Designing a small binder for nitrilotriacetate monooxygenase

This site on nitrilotriacetate monooxygenase, from Hyphomicrobiales, poses a mixed chemical problem. A strand edge offers backbone hydrogen bonds, nearby leucine and isoleucine side chains offer greasy surface, and an aspartate and several arginines present opposite charges. A binder has to negotiate this surface with one fold.

The target sequence is: MPPATPPLSEALPFDAAEFRAAMRNVPGTVSIVTTGQAPFRHGLTLTAGCSLSAAPPSVLVCVNRSAGAHDTILSSGAFCWNILGVEHLDLALKFSGQDGSKGDVRFADGVWCDLTTGAPSLIGAVCSFDCRVVNAYSESSHTIFTGEVVAQTTRGRGEPLVYMDGSFAALTAL

The starting binder, a 79-residue miniprotein, is: MKRLPDNVSREEFKEFLKEELPDFSEEEIEELVRKLWPMFQAVKKGGDEIKVVLEYDGKRVSFSPEKDGNEQEVTIEVK

Co-folded model of the target and the binder:
């Protein structure tokens, strides 16, 4: 006998305001995802990234489909995931759109180079992961890009920049 | 592991890479200089250790400069 499940279109969506309020309690690692090559580079500050697998080494990032970087990641097949340190607060604000800049002009701040894919890598990031896109899965407002790591940088000190409850913060060890 | 003065020129850095990577072509060395020279300069200015691992032409290159006074200790590995 088929289950008597009502159609999803008749159900009210969960309260977005309650969801957003709860999410303020979830700390995020501040990063910049970057793609493209000069003079057509794009980058976007985000907290929606994480490791996916160690075999093969891979990560994922969730990118708003309306972001300038989105289509360039898709067409280039590459992105770099740059983990920011506490000293990169101004860069994080710029790449979130604070000054209204978009595209390649954002890269006037920071020091950037490419590694293997051509995507910009932030010199001095806590770490950077240079990735070839393996899959792109679009859902709602965002695309999940999975990437296989083909180059990386690490620095000798951590000190990552964190975002929680509307504020940027540093970590203190227990 | 080799030691380089912190104030080497870009040309001296290129010659260092040629010496350490004898199986790489002139064109390959130029590309590596373009990628790695900014990392060497960043360690000079900021003092942070930086390790770079990249795949290049089917090879894995690891480059790890670390500041030590007026010099940098540089480890380069190819696999």
């Amino acid at each position: 006998m088929p289950p008597a499940t009502p159609p999803l279109s008749e159900a009210l969506p969960f309260d977005a305001a309650e969801f957003r309020a709860a999410m303020r309690n979830v700390p995020g690692t501040v990063s910049i995802v970057t793609t493209g090559q000069a003079p057509f580079r794009h980058g976007l500050t985000l907290t929606a990234g994480c490791s996916l697998s160690a075999a093969p080494p891979s990560v994922l990032v969730c990118v708003n489909r309306s972001a300038g970087a989105h289509d360039t990641i898709l067409s280039s097949g590459a992105f770099c995931w740059n983990i920011l340190g506490v000293e990169h607060l101004d860069l994080a604000l710029k790449f979130s759109g604070q000054d209204g800049s978009k595209g390649d002009v954002r890269f006037a701040d920071g020091v950037w180079c490419d590694l293997t894919t051509g995507a910009p890598s932030l010199i001095g990031a806590v770490c950077s992961f240079d990735c070839r896109v393996v899959n792109a899965y679009s859902e709602s407002s965002h695309t999940i890009f999975t990437g296989e790591v083909v180059a990386q940088t690490t620095r000798g000190r951590g000190e990552p920049l964190v975002y929680m409850d509307g504020s940027f913060a540093a970590l203190t060890a227990l | 592991m080799k030691r380089l003065p912190d104030n080497v020129s870009r040309e001296e850095f290129k010659e260092f890479l040629k010496e350490e990577l004898p199986d790489f072509s002139e064109e390959e060395i130029e590309e590596l200089v373009r990628k790695l020279w900014p990392m060497f300069q960043a360690v000079k200015k900021g003092g942070d250790e930086i390790k770079v691992v990249l795949e290049y032409d089917g090879k894995r290159v690891s480059f790890s400069p670390e500041k030590d006074g007026n010099e940098q200790e540089v480890t380069i590995e190819v696999k």

All structures and outcomes here come from computer predictions, and none from experiment.

At the start, the binder's second strand pairs with target residues Val150 to Thr154, the loop before it meets target Gly156 and Arg157, and its second helix lies against target Asp114, Leu115 and Ile123. Each step makes one or more swaps in the template, the best design so far, and is compared with it. Swapped residues always belong to the binder.

Step 1. What happens with aspartate in place of Glu49 and alanine in place of Glu55? Through their backbones, the loop residue Glu49 hydrogen-bonds to target Gly156, and the strand residue Glu55 to target Thr116 and Val150. Result: the variant comes out far behind in the prediction, with no reliable placement on the target. Alanine favors strands only weakly, which may matter, but neither swap is isolated.

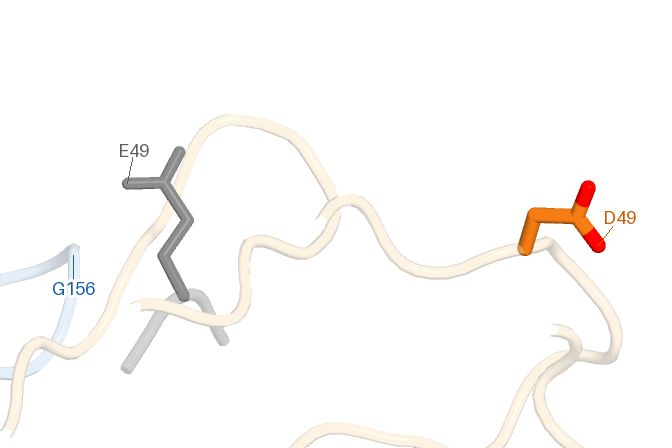
Aspartate in place of Glu49 near target Gly156, overlaid on the earlier pose, with the old side chain gray, the new one orange and target residues blue. The close-ups each come from a single predicted structure, whose polar contacts are dashed; the discussion ignores those that don't recur across predictions.

Step 2. How does the helix respond to isoleucine in place of Pro38 and glycine in place of Ala42? Pro38 rests on target Ile123, which Ala42 only grazes. Result: this design comes out behind. Ile38 lies against target Cys113 instead, Gly42 makes no lasting contact, and binder Asp48 nears the like-charged target Glu87. Reduced cover of Ile123 and a floppier helix are plausible causes.

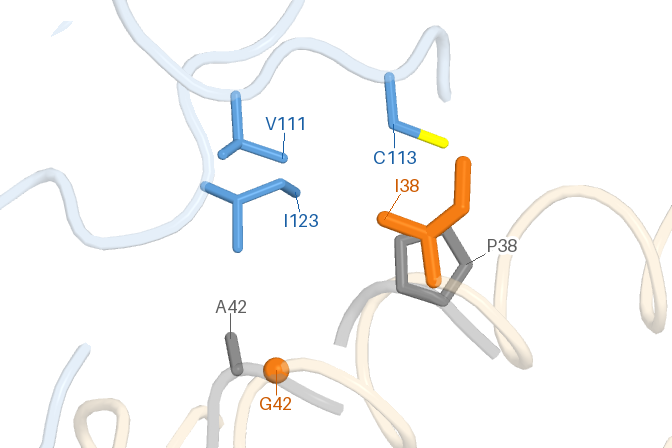
Isoleucine in place of Pro38 and glycine in place of Ala42, with target Val111, Cys113 and Ile123.

Step 3. What of aspartate in place of Glu49, arginine in place of Lys51, leucine in place of Val52 and tyrosine in place of Glu55? Positions 49 and 55 are as in step 1; on the strand, Lys51 pairs with target Thr154 and Val52 touches target Thr153. Result: the prediction is about level, and the template stays. Positions 49 and 51 keep their backbone bonds, Leu52 also reaches target Leu115, and Tyr55 merely brushes target Val150. Extra packing may offset the bonds lost at 55, and Asp49 is evidently tolerable in this company.

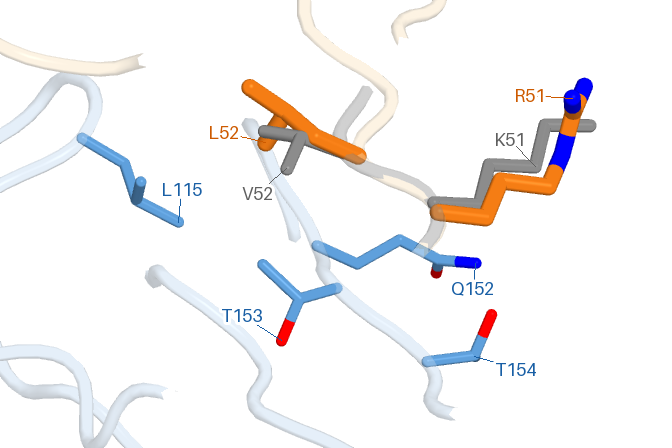
Leucine in place of Val52 and arginine in place of Lys51, with target Leu115, Gln152, Thr153 and Thr154.

Step 4. What do methionine in place of Lys35 and histidine in place of Pro38 do? From the helix, Lys35 forms a salt bridge with target Asp114 and both hydrogen-bonds to and leans on target Leu115; Pro38 touches target Ile123. Result: the pair falls behind in the prediction. Met35 retains only the packing, and His38 skims Cys113 and Ile123. Losing lysine's charged tip may contribute, although binder Arg34 picks up a bond to the Leu115 backbone.

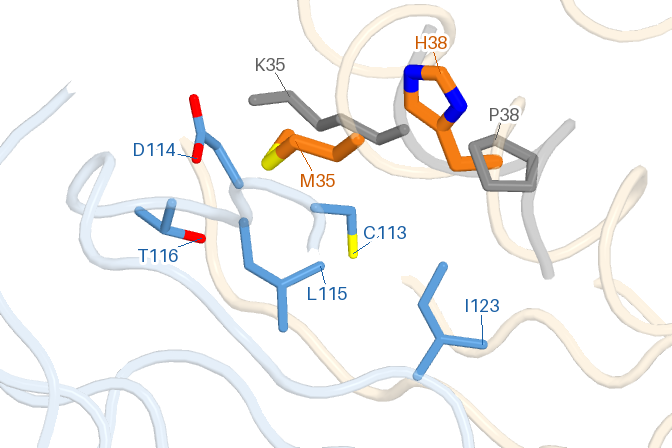
Methionine in place of Lys35 and histidine in place of Pro38, with target Cys113, Asp114, Leu115 and Ile123.

Step 5. What follows from glutamate in place of Lys35 and asparagine in place of Leu54? Lys35 pairs with target Asp114, while the strand's Leu54 sits against target Ala151. Result: the variant lands far behind, and the model cannot dock it with confidence. An acid facing an acid, or a polar group on a greasy patch, could each be responsible.

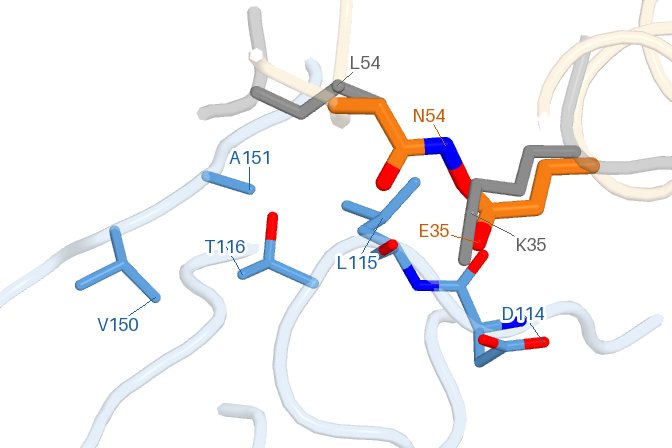
Glutamate in place of Lys35 and asparagine in place of Leu54, overlaid on the earlier pose beside target Asp114, Leu115 and Ala151.

Step 6. What does proline in place of Glu49 do alone? The loop glutamate meets target Gly156 only backbone to backbone. Result: it comes out ahead in the prediction and becomes the template. Pro49 keeps that bond and also nestles against Gly156. Its ring probably steadies the loop leading into the paired strand.

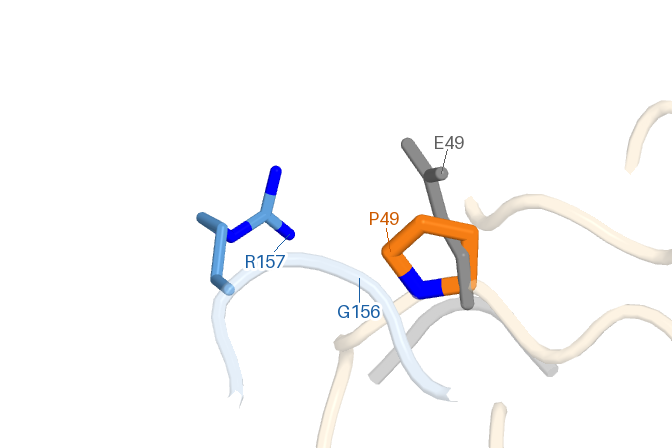
Proline in place of Glu49, with target Gly156 and Arg157.

Step 7. How does the design fare with arginine in place of Lys35, tyrosine in place of Pro38, and leucine in place of both Pro49 and Val53? These contact target Asp114 and Leu115, Ile123, Gly156, and the Gln152 backbone, respectively. Result: the prediction puts it far behind. Arg35 holds Leu115 but misses the salt bridge, and Leu49 loses the bond to Gly156. Those losses may outweigh Tyr38 staying on Ile123 and Leu53 adding contact with Gln152.

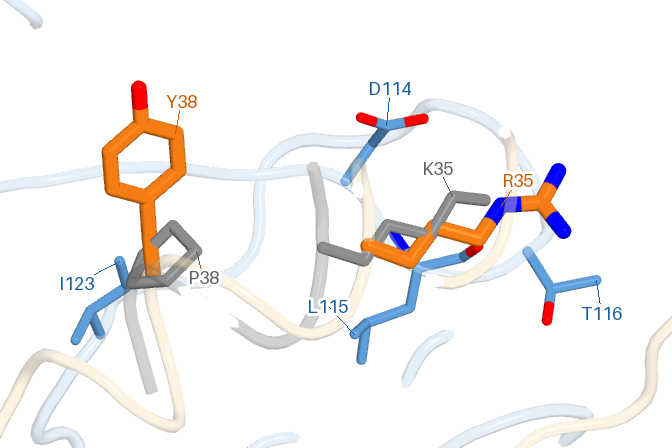
Arginine in place of Lys35 and tyrosine in place of Pro38, with target Asp114, Leu115, Thr116 and Ile123.

Step 8. What about asparagine in place of both Met39 and Asp48, glutamate in place of Ile50 and serine in place of Val53? The helix's Met39 covers target Ile123, and the loop's Asp48 forms salt bridges with target Arg155 and Arg157. On the strand, Ile50 grazes target Thr154 and Arg155, and Val53 pairs with target Gln152. Result: far behind, with no convincing complex predicted. Removing greasy side chains and a complementary charge together could harm both fold and interface.

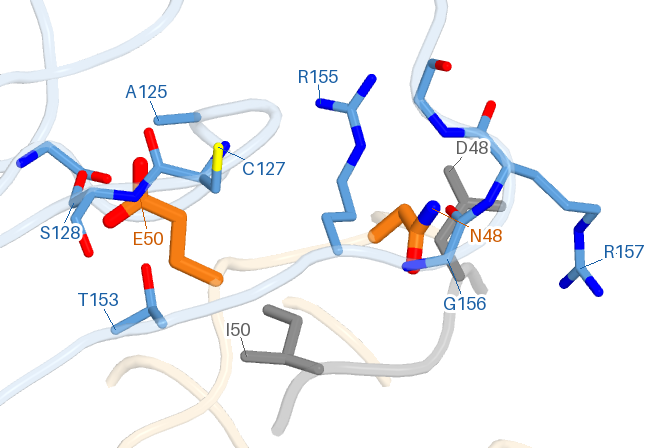
Asparagine in place of Asp48 and glutamate in place of Ile50, overlaid on the earlier pose near target Thr153, Arg155, Gly156 and Arg157.

Step 9. What does proline in place of Leu54 do? This leucine, within the paired strand, touches target Ala151. Result: the swap comes out far behind. Pro54 makes only glancing contacts, and binder Glu55 loses its backbone bond to target Val150. Proline lacks an amide hydrogen and restricts the backbone, so it likely distorts the strand.

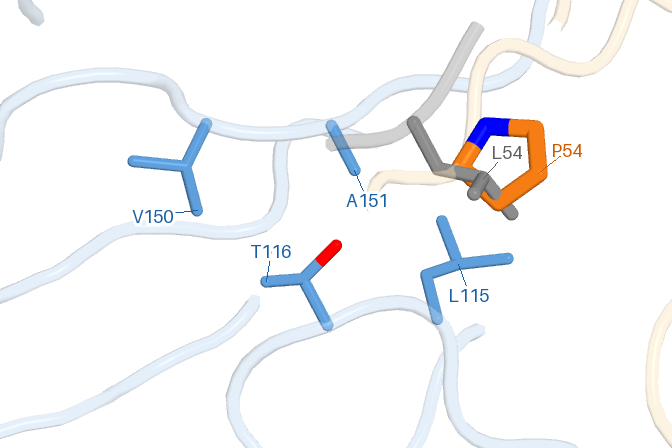
Proline in place of Leu54, with target Leu115, Thr116, Val150 and Ala151.

Step 10. What is the effect of tryptophan in place of Gly47? The backbone of this loop glycine hydrogen-bonds to target Arg157. Result: the design drops far behind in the prediction. Trp47 lies on target Val111, Ile123 and Gly124, but the Arg157 bond goes, as does binder Pro49's packing on target Gly156. The new greasy contact seems to come at the cost of the loop's fit.

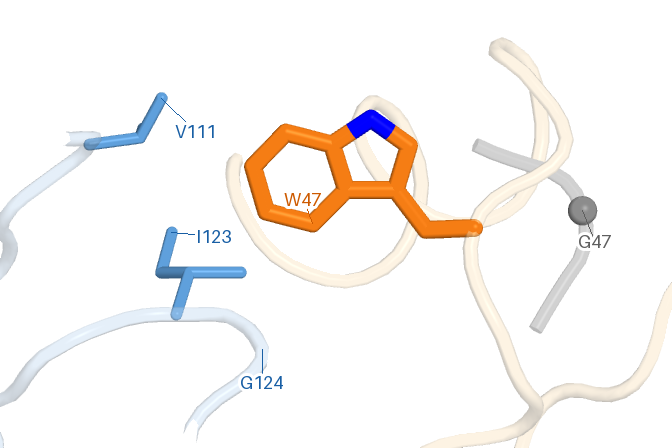
Tryptophan in place of Gly47, with target Val111, Ile123 and Gly124 and the old binder overlaid on the new pose.

Step 11. What changes with lysine in place of Arg34? This helix arginine makes a salt bridge with target Asp114. Result: the two designs are roughly even, so Arg34 stays. Lys34 has no persistent target contact. The bridge appears dispensable, perhaps because binder Lys35 also pairs with Asp114.

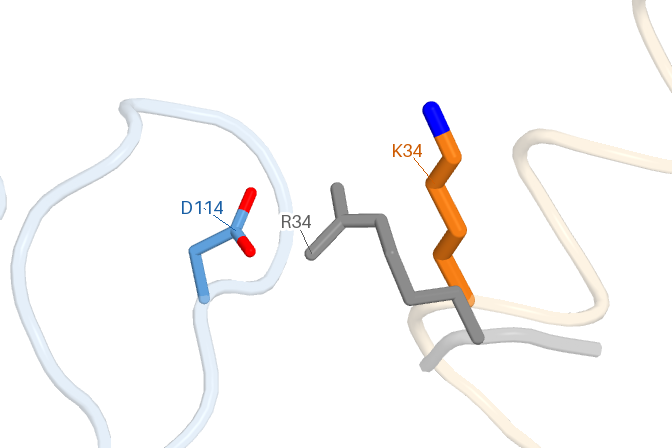
Lysine in place of Arg34, with target Asp114.

Step 12. What comes of proline in place of Met1 and methionine in place of Leu54? Met1, at the chain's tip, has no regular target contact; Leu54 touches target Ala151. Result: the pair comes out ahead and is carried forward. Pro1 remains uninvolved, while Met54 spans target Leu115 and Ala151. Binder Asp48 trades its salt bridge with target Arg157 for a bond to that residue's backbone, and Pro49's packing lapses. Flexible methionine may fill the patch better, though a contribution from Pro1 cannot be excluded.

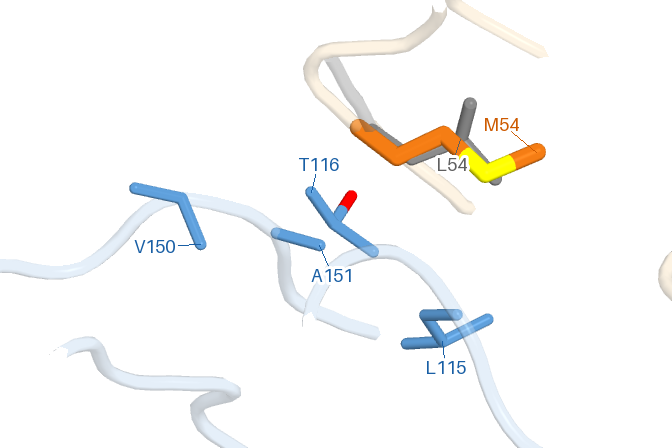
Methionine in place of Leu54, with target Leu115, Thr116, Val150 and Ala151.

Step 13. What does reversing a charge, with glutamate in place of Lys51, do? Lys51 bonds to target Thr154 through the backbone. Result: the prediction hardly moves, and the template is kept. Glu51 makes the same bond, while binder Asp48 regains salt bridges with target Arg155 and Arg157. Backbone seems to matter more than charge at position 51.

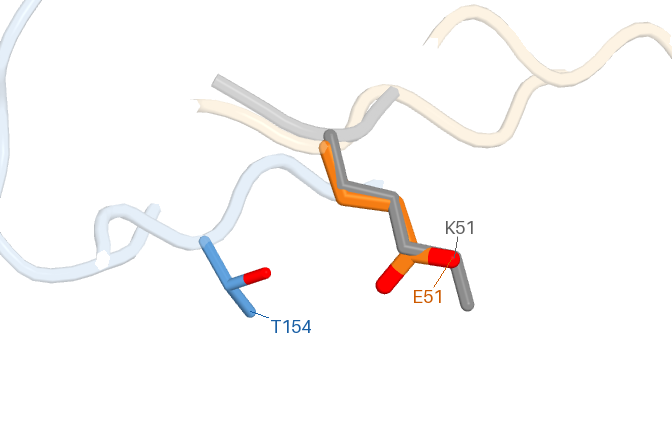
Glutamate in place of Lys51, with target Thr154.

Step 14. What happens with leucine in place of Pro49, valine in place of Ile50, arginine in place of Val53 and glutamine in place of Glu55? The first three meet target Gly156, Thr153 and Gln152, respectively. Glu55, besides its backbone bonds, now touches target Val150 and forms a salt bridge with target Arg132. Result: this set finishes far behind. The backbone bonds at 49, 53 and 55 survive, but Gln55 loses the bridge and packing, Val50 only grazes target Thr154, and binder Asp48 loses its contacts. Strand pairing alone is apparently insufficient.

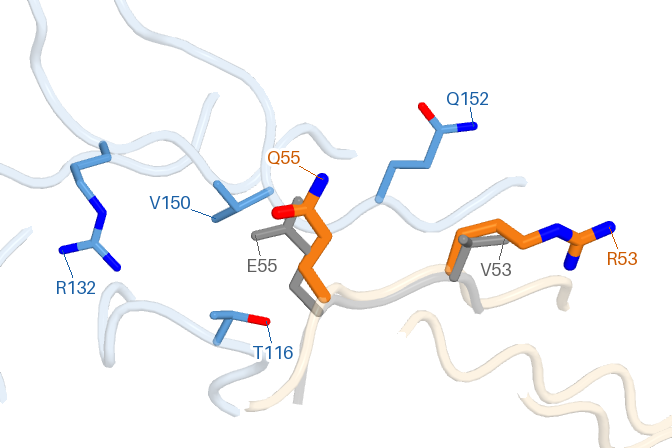
Glutamine in place of Glu55 and arginine in place of Val53, with target Thr116, Arg132, Val150 and Gln152.

Step 15. And glutamate in place of Asp48, glutamine in place of Pro49, tyrosine in place of Val53 and leucine in place of Met54? Asp48 lies along target Arg155 to Arg157, Pro49 and Val53 bond to target Gly156 and Gln152, and Met54 covers target Leu115 and Ala151. Result: the variant is far behind in the prediction. Glu48 bridges to Arg157 but approaches target Glu87, and Leu54 touches only Leu115. Gln49 and Tyr53 keep their bonds, and Tyr53 adds packing. Charge repulsion and a looser loop may share the blame.

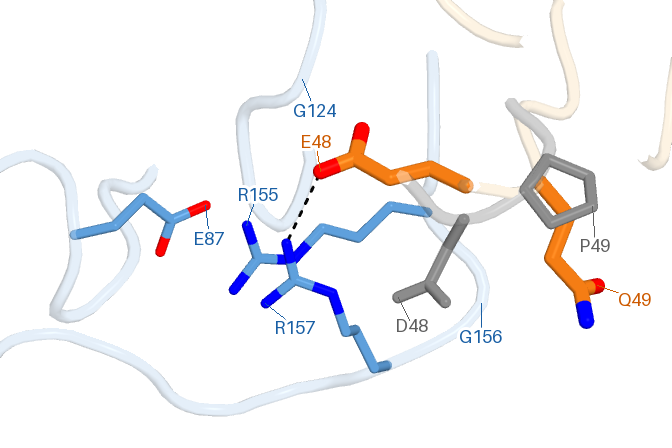
Glutamate in place of Asp48 and glutamine in place of Pro49, with target Glu87, Arg155, Gly156 and Arg157.

Step 16. What do glutamate in place of Ala42 and isoleucine in place of Glu73 bring? Ala42 brushes target Ile123; Glu73, on the fourth strand, has no stable target contact. Result: a near tie, and neither swap is adopted. Glu42 still only brushes Ile123 and Ile73 stays uninvolved, which may explain the lack of change despite small shifts elsewhere.

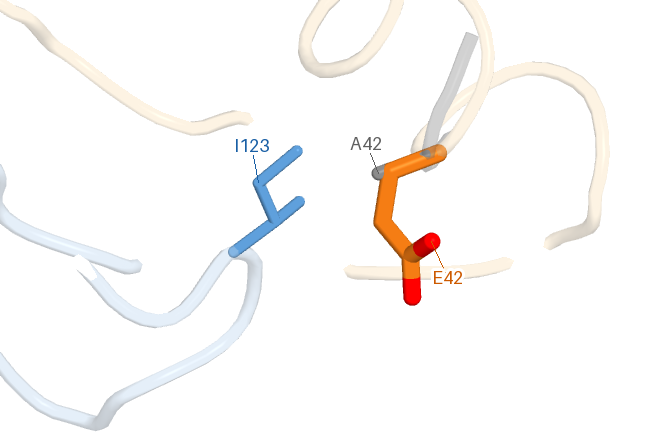
Glutamate in place of Ala42, with target Ile123.

Step 17. What about aspartate in place of Asn7, isoleucine in place of Met39, and glutamate in place of both Gln41 and Ala42? Asn7, in a loop, and Gln41, on the helix, do not engage the target; Met39 rests on target Ile123 and Ala42 grazes it. Result: the design comes out ahead in the prediction and becomes the template. Ile39 stays on Ile123, Glu42 settles against Ile123 and Gly124, and Asp7 and Glu41 make no steady contact. Binder Lys35 gains target Cys113, Asp48 bridges to target Arg155, and Pro49 packs again. The helix may seat more snugly, but since Glu42 brought no gain in step 16, the credit stays with the combination.

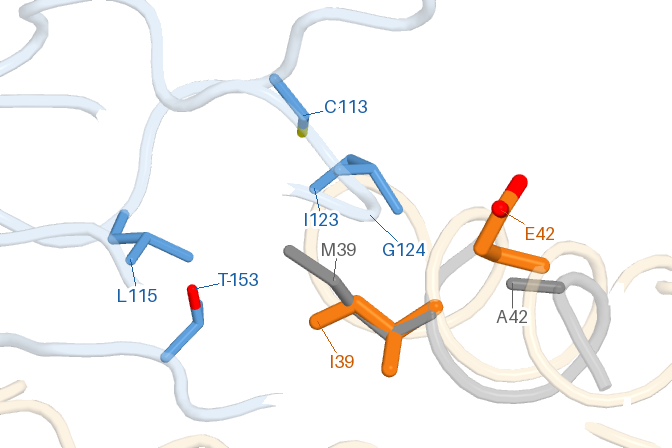
Isoleucine in place of Met39 and glutamate in place of Ala42, with target Cys113, Leu115, Ile123, Gly124 and Thr153.

The best design overall carries the swaps from steps 6, 12 and 17. It comes out far ahead of the start, with a confidently predicted interface.

Its sequence is: PKRLPDDVSREEFKEFLKEELPDFSEEEIEELVRKLWPIFEEVKKGGDPIKVVMEYDGKRVSFSPEKDGNEQEVTIEVK

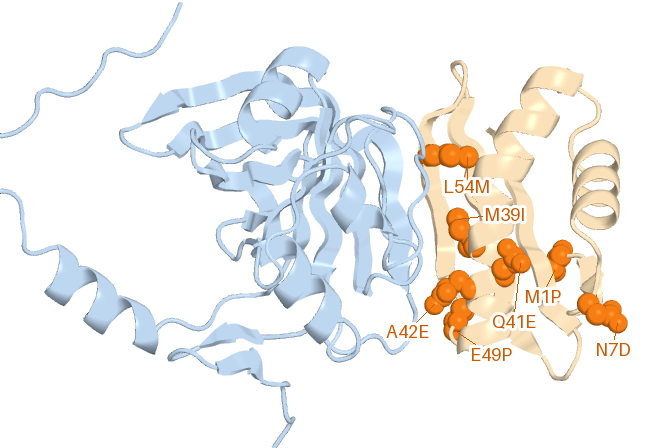
The final complex, with the target pale blue, the binder pale orange and side chains that differ from the start as orange spheres.

For this target, the predictions favor an undistorted strand whose positions 51, 53 and 55 pair with target Thr154, Gln152 and Val150, backed by side-chain contacts. Position 51 accepts either charge, 52 and 54 suit greasy residues, with methionine at 54 covering target Leu115 and Ala151, and glutamate at 55 reaches target Arg132. In the loop, they favor glycine at 47, aspartate at 48 beside target Arg155 and Arg157, and proline at 49. On the helix, the preferred design has lysine at 35 for target Asp114 and Leu115, with isoleucine at 39 and glutamate at 42 against target Ile123.

The clearest things to avoid are proline at 54 and tryptophan at 47. Designs replacing Lys35, Pro38, Asp48 or Val53 also fall behind in the predictions, though always with other swaps present, so those cautions are less certain.